Binder mutations against an Electrophorus C1q domain-containing protein

A phenylalanine marks this site, sitting on a target strand between a lysine and a glycine, just before the chain runs out into a long loop. The target is a C1q domain-containing protein from Electrophorus, possibly just one domain of it, and the binder is an 80-residue miniprotein. Every structure and outcome here is computed, and nothing rests on a binding measurement.

Target sequence: HWKRNELRNTKAEMKTLQNESIVAFSAALVQSHEQKFGPVSASIPLVYRHVFTNVGNAYDPNTGNFRAPVRGVYQFMMHNLASASAVHPVSTLLMKNGQQVLMSYGFQVGPHFVTSSNGASLQLEAGDVVCVQLWENSTVFDSMNHHNTFSGHLLFTL

Starting binder: MKFAELFSLLVAADEASMKQDGDNFILEAEFEDYDLYISVDSDGSVVEYELNSDDPEIRAKAEAIRDAAAEAFAELFARQ

Co-folded model of the target and the binder:
């Protein structure tokens, strides 16, 4: 009798842990059209509205914010593209709770396009917010080819 | 979040760009049936506003973008 209740509780706990372990998102900056962002003398938020994946619904494409549902270690990646410029890099900031954690930076003079990318594994508490900002005086360009992406997923809970 | 609202209004644009030119922020957007040019100064005041349509429905949409752009840029400058 107690073994049946223990088994039922274990199954419920496993389903809860499974749901908490299913956190992954990937999104592109623009849905279907060409858009250019920057340069601007201050950092501005980027909202990646074209969602490829949002399992666990921890990413909000209306705000561009990822909110960690559980304490754990998460992987994040940023990928950017823009036209080369003599003065403006292709650069974005990964922000945690309003504080810069890292920067992606690319710079090249010429008529070609420039890419930049960066990523990190971050330990987050439940409710921590991660988002991306276009760095001041930087540019990004996107189109229906989805050159600019923001993605992340839970590696494991703590 | 003022920029998130602005970006949501630009979803239907065929092309859009934003940049700073001196003390002004410039938003240009091309839609299927109209084009829009907006310039906002560092106080959030609209310096220039050009819309190539007389359609009242299009005017309402363009004015929403104008107001959202002015608010977003004013918030940005106030934080500097």
């Amino acid at each position: 009798h107690w073994k049946r209740n223990e088994l039922r509780n274990t199954k419920a706990e496993m389903k809860t842990l499974q749901n908490e372990s299913i956190v992954a998102f990937s999104a592109a900056l623009v849905q279907s059209h060409e858009q250019k962002f920057g340069p601007v003398s201050a950092s501005i938020p980027l909202v990646y509205r074209h969602v490829f994946t949002n399992v666990g619904n921890a990413y909000d494409p209306n705000t561009g914010n990822f909110r960690a549902p559980v304490r754990g270690v998460y992987q994040f990646m940023m990928h950017n593209l823009a036209s080369a410029s003599a003065v403006h890099p292709v650069s974005t900031l990964l922000m945690k709770n309003g504080q810069q954690v890292l920067m992606s930076y690319g710079f090249q003079v010429g008529p070609h396009f420039v890419t930049s990318s960066n990523g990190a594994s971050l330990q987050l508490e439940a409710g921590d917010v991660v988002c991306v900002q276009l760095w001041e005086n930087s540019t990004v360009f996107d189109s229906m080819n989805h050159h600019n992406t923001f993605s992340g997923h839970l590696l494991f809970t703590l | 979040m003022k920029f998130a609202e602005l970006f949501s209004l630009l979803v239907a644009a065929d092309e859009a760009s934003m940049k700073q030119d001196g003390d002004n922020f410039i938003l240009e957007a091309e839609f299927e049936d109209y084009d829009l040019y907006i310039s906002v100064d560092s106080d959030g005041s609209v310096v220039e506003y050009e819309l190539n349509s007389d359609d009242p429905e299009i005017r309402a949409k363009a004015e929403a973008i104008r107001d959202a752009a002015a608010e977003a840029f004013a918030e940005l400058f106030a934080r500097q």

The binder's first strand pairs with the target backbone from Glu34 to Pro39, passing that phenylalanine, Phe37. Its first helix lies against the target's Phe37, Ile44, Pro45 and Val47, and its C-terminal end reaches Ser41 and Ala42. Each candidate mutates the binder and is compared with the parent sequence, meaning the best design so far.

1. With F7Y in place, the binder is predicted to outbind the parent sequence by a wide margin. The ring, on the first helix, still rests against the target's Phe37 and Val47, and the new hydroxyl hydrogen-bonds to the backbone of Pro45. Satisfying a backbone group without giving up packing probably explains the gain. Elsewhere, binder Gln20 picks up target Val40, while binder Leu10 loses its backbone hydrogen bond to Gln35. F7Y is carried forward.

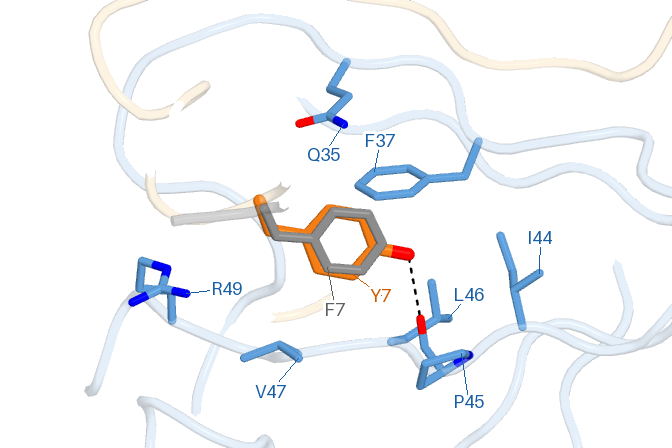
F7Y near target Phe37, Pro45 and Val47, with the old side chain gray, the new one orange and target residues blue. In every panel, a dashed line is a polar contact in that particular model; the text counts only contacts that most of the models share.

2. Compared with the parent sequence, the binder carrying D14N shows essentially no change in predicted affinity. Either residue pairs with target Glu34 through its backbone, so the charge seems to matter little. Asp14 stays.

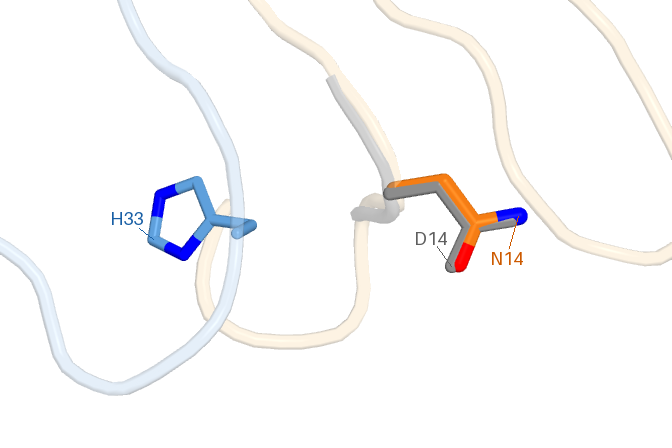
D14N beside target His33.

3. Applied to the parent sequence, A16N is about neutral for modelled binding. This strand residue keeps its backbone pairing with the target's Glu34 and Lys36 and its packing against Gln35. The amide adds a hydrogen bond to Gln35, which may only repay the cost of shedding water. Ala16 stays.

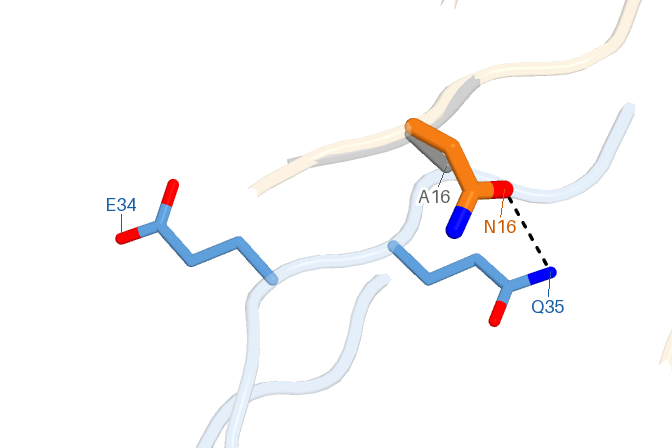
A16N beside target Glu34 and Gln35.

4. The prediction for D14E/A16E is a large loss of binding. Both positions pair with target Glu34 in the parent, but this candidate cannot be placed reliably. Extra negative charge near Glu34, already close to binder Glu15, could be responsible, though the mutations cannot be separated. Neither is kept.

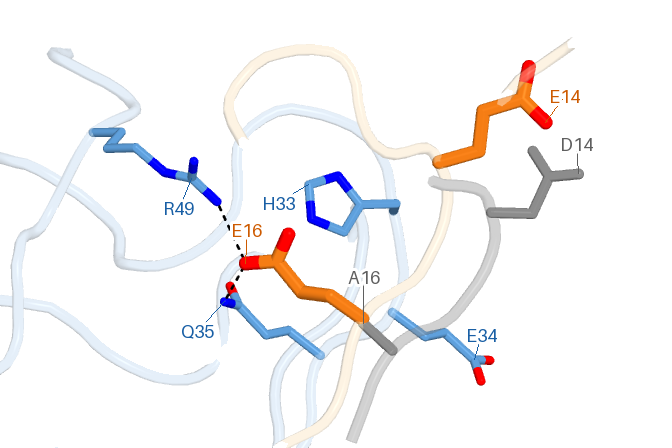
D14E/A16E with target His33, Glu34, Gln35 and Arg49.

5. As for M18T, it is expected to bind the target far worse, with no dependable binding mode. Met18 pairs with the backbone of the target's Lys36 and Gly38 and lays its side chain on Phe37. Threonine suits a strand, but is probably too short and polar to cover that ring. Met18 stays.

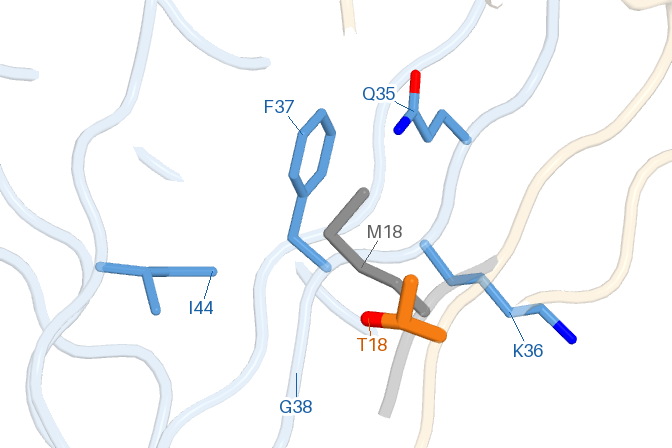
M18T laid onto the parent's pose, near target Lys36, Phe37 and Gly38.

6. For the Y7E/L10A candidate, the modelled interface is much weaker, and its geometry is uncertain. Binder Leu10 only grazes the target's His33 and Gln35, whereas Tyr7 covers Phe37 and Val47 and bonds to Pro45. A carboxylate on that hydrophobic patch is the likelier culprit, but trimming Leu10 may contribute. The pair is dropped.

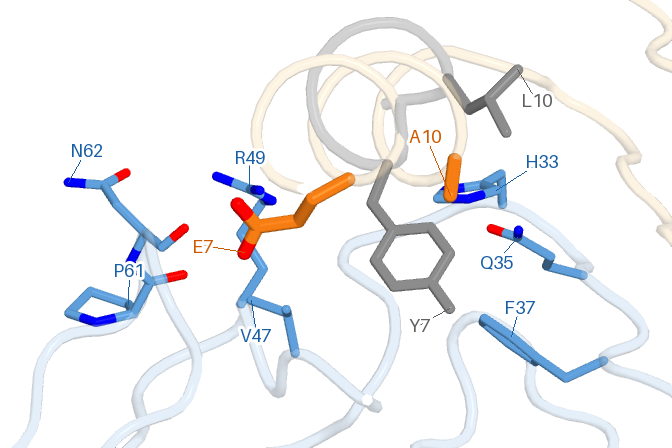
Y7E/L10A laid onto the parent's pose, near target His33, Gln35, Phe37 and Val47.

7. With A4S in place, the binder is predicted to underperform the parent sequence. Ala4, on the first helix, sits at the edge of contact with the target's Val47, Arg49 and Asn62. Serine gains a hydrogen bond to the Asn62 backbone, so the contacts do not explain the loss. Ala4 stays.

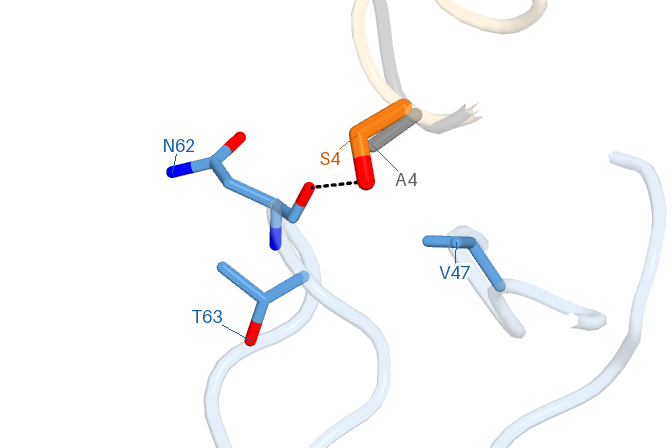
A4S near target Val47, Asn62 and Thr63.

8. Relative to the parent sequence, Y7I/S17Y shows a steep loss of predicted affinity and no convincing docked structure. Isoleucine is hydrophobic, but lacks the ring and hydroxyl that Tyr7 offers the target's Phe37 and Pro45. Tyr17 also adds bulk where serine only brushes target Lys36. Either could be at fault, and both are discarded.

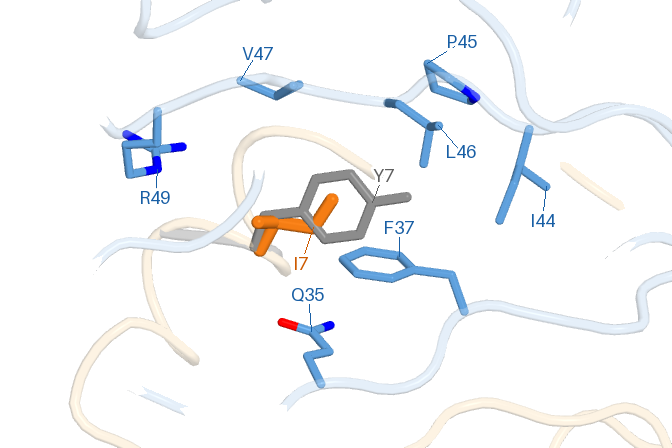
Y7I laid onto the parent's pose, near target Phe37, Pro45 and Val47.

9. Applied to the parent sequence, K19V/Q80H disfavors binding in the model. On the strand, Val19 packs against the target's Gly38 and Pro39, which lysine hardly reaches. At the C-terminus, His80 makes no lasting contact where glutamine skims Ser41 and Ala42. The loss cannot be assigned to either mutation, and neither is kept.

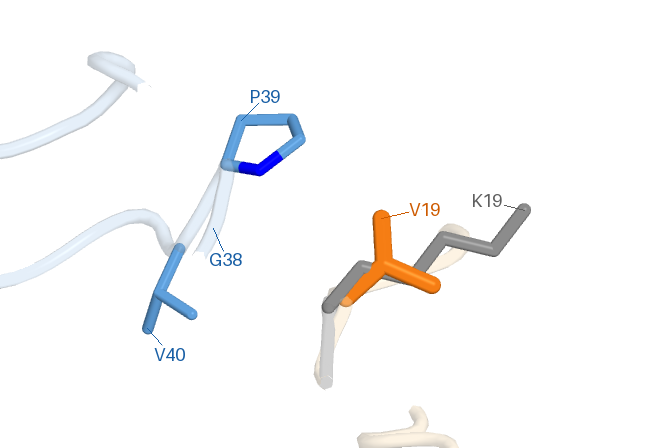
K19V beside target Gly38, Pro39 and Val40.

10. The computed result for A4F is a loss of binding. The ring reaches the target's Pro45, Val47 and Thr63, and binder Val11 now meets Arg49, yet the added contact does not help. Since serine also loses here, alanine's small size or helix preference may be what matters. Ala4 stays.

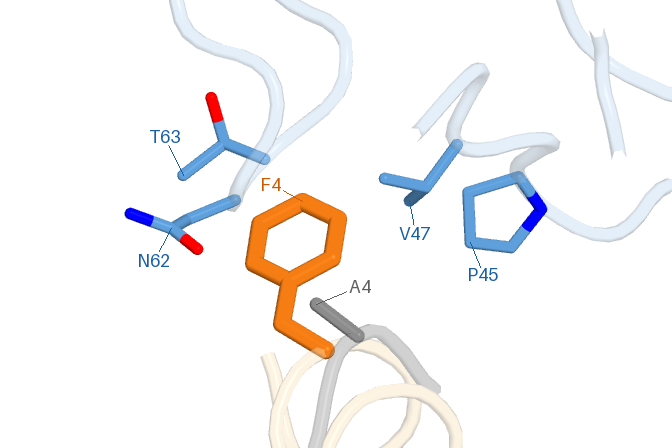
A4F among target Pro45, Val47, Asn62 and Thr63.

11. Turning to Q80L, this candidate is expected to bind far worse, and its placement becomes unreliable. The parent's Gln80 makes only glancing contact with the target's Ser41 and Ala42, too little to explain so large an effect. Gln80 stays.

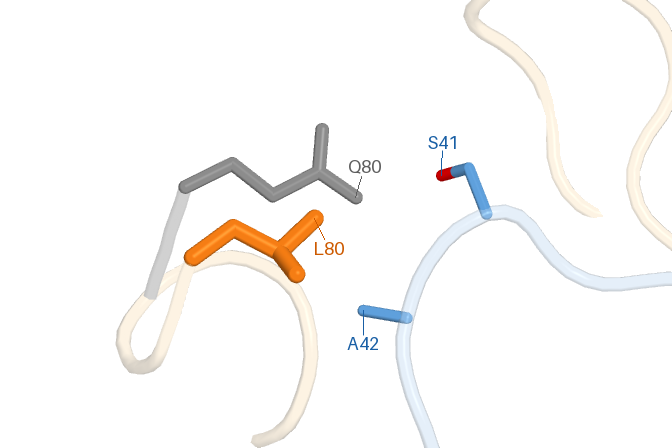
Q80L beside target Ser41 and Ala42.

12. For Q20R, the interface is predicted to bind much more weakly, with no settled arrangement. Binder Gln20 pairs with the backbone of target Pro39, leans on Val40, and hydrogen-bonds to both the backbone and side chain of Ser41. A glutamine amide can donate and accept, while the longer arginine side chain only donates and probably cannot reproduce that fit. Gln20 stays.

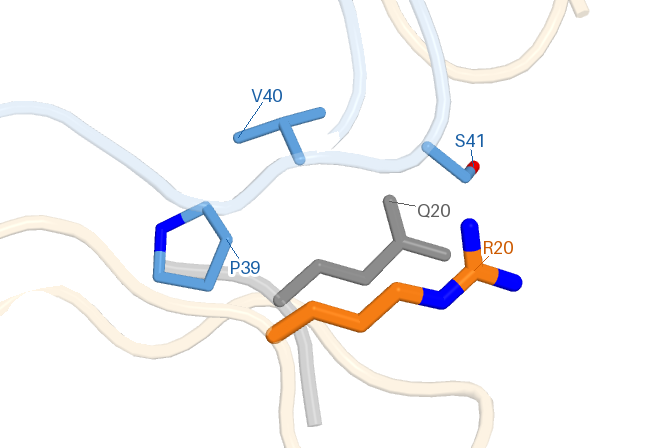
Q20R laid onto the parent's pose, near target Pro39, Val40 and Ser41.

13. With V11D in place, the binder is predicted to far outbind the parent sequence. Valine, on the first helix, makes little contact with the target's Gln31, His33 and Arg49. Aspartate settles against Gln31 and Arg49 and forms a salt bridge with the arginine, the likely source of the gain in this polar corner. V11D is carried forward.

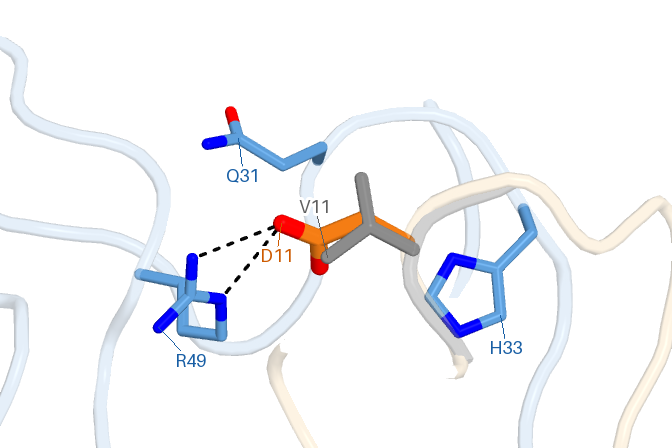
V11D near target Gln31, His33 and Arg49.

14. Compared with the new parent sequence, D11H shows a large drop in computed affinity. Histidine packs against target Gln31 and hydrogen-bonds to it, but loses Arg49. A neutral polar contact is apparently a poor substitute for the salt bridge. Asp11 stays.

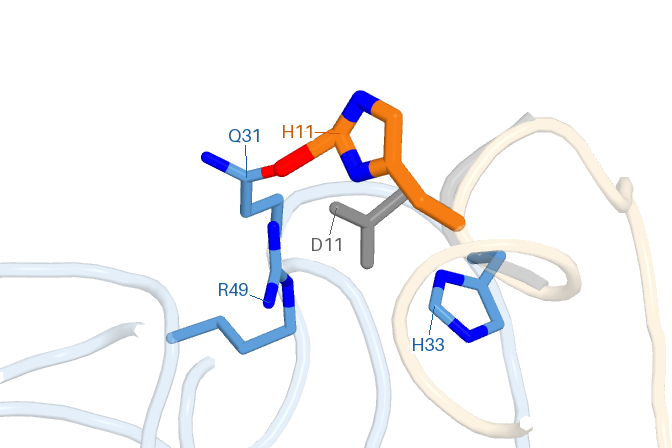
D11H near target Gln31, His33 and Arg49.

15. Applied to the parent sequence, D11E disfavors predicted binding, though less severely than histidine. Glutamate keeps the salt bridge to target Arg49 and the packing against Gln31. The contacts look alike, so I suspect that the longer, more flexible side chain costs more to hold in place. Asp11 stays.

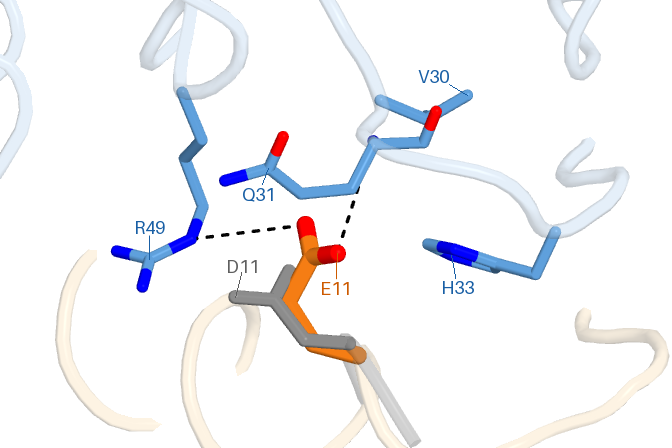
D11E near target Gln31, His33 and Arg49.

16. The prediction for S17D/F77M is a gain in binding. On the strand, Asp17 now packs against target Lys36, a favorable match of charges, although no salt bridge is seen. Met77, on the second helix, remains peripheral near the target's Ser41 and Ala42, while binder Gln20 gains packing on Ser41 and Gln80 on Ala42. Either mutation could be responsible, and both are carried forward.

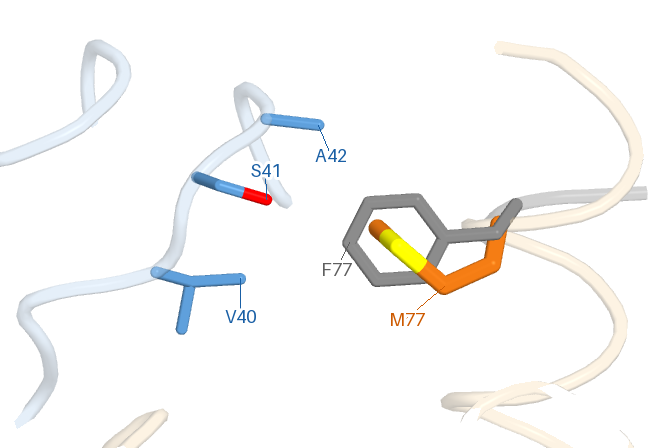
F77M near target Val40, Ser41 and Ala42.

17. As for Q80W, it is expected to bind the target worse. Tryptophan covers target Ser41 as well as Ala42, but binder Gln20 loses its packing on Ser41. The indole may crowd its neighbor, although that would not explain the leucine result. Gln80 stays.

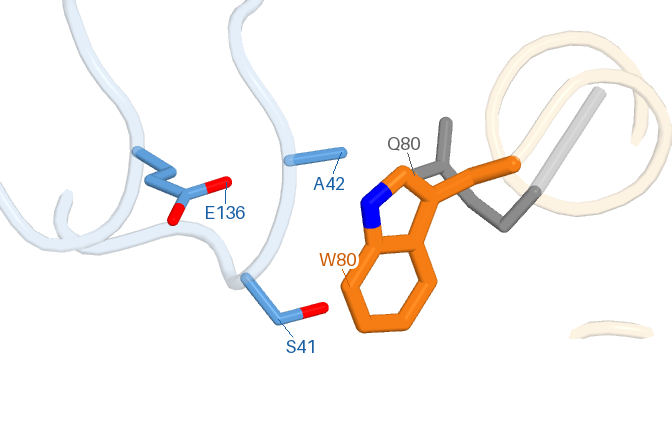
Q80W near target Ser41, Ala42 and Glu136.

18. For A13N/D14E, the modelled interface is far weaker, and no trustworthy complex emerges. In the parent, loop residue Ala13 lies just within reach of target His33, and Asp14 begins the strand pairing at Glu34. D14E also appears in the heavy loss of candidate 4, which makes it suspect, but it is never tested alone. The pair is dropped.

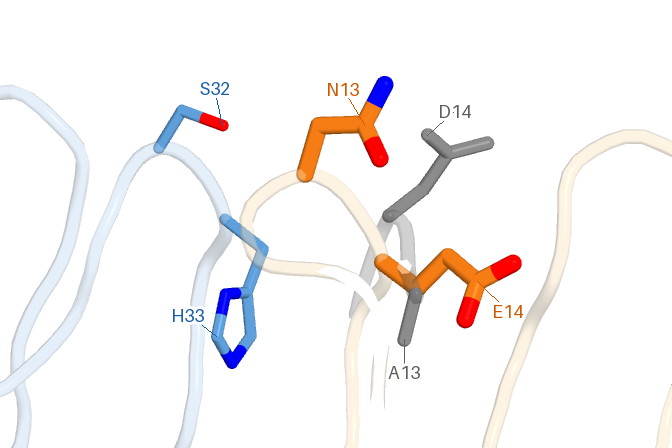
A13N/D14E laid onto the parent's pose, near target Ser32 and His33.

The best design is candidate 16, which carries F7Y/V11D/S17D/F77M. It is predicted to bind far better than the starting binder, and its interface is modelled with confidence.

Final binder: MKFAELYSLLDAADEADMKQDGDNFILEAEFEDYDLYISVDSDGSVVEYELNSDDPEIRAKAEAIRDAAAEAFAELMARQ

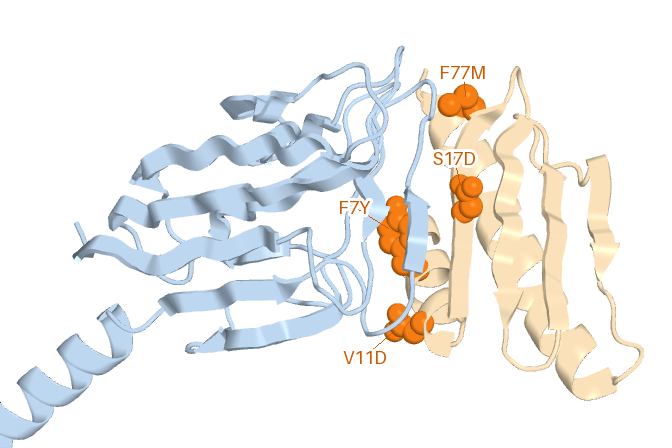
The final complex, with the target pale blue, the binder pale orange and the side chains that differ from the start shown as orange spheres.

The predictions favor a binder that pairs a strand with the target's Glu34, Lys36, Gly38 and Pro39, using binder positions 14, 16, 18 and 20. Target Phe37 is best served by a long hydrophobic side chain, Met18, alongside Tyr7, whose hydroxyl reaches the Pro45 backbone. Binder Phe3 and Leu76 cover the neighboring loop around Ile44. Target Ser41 suits the amide of Gln20, and Arg49 prefers a short acid, Asp11, over glutamate, histidine or valine. Asp17 and Met77 are supported only as a pair.

Asparagine is tolerated at binder positions 14 and 16, but the predictions argue for keeping alanine at 4 and glutamine at 80. They disfavor threonine at 18 and arginine at 20 and, on evidence from double mutants alone, glutamate at 14 or 16 and nonaromatic residues at 7. An added hydrogen bond or a bigger side chain does not by itself improve predicted binding here.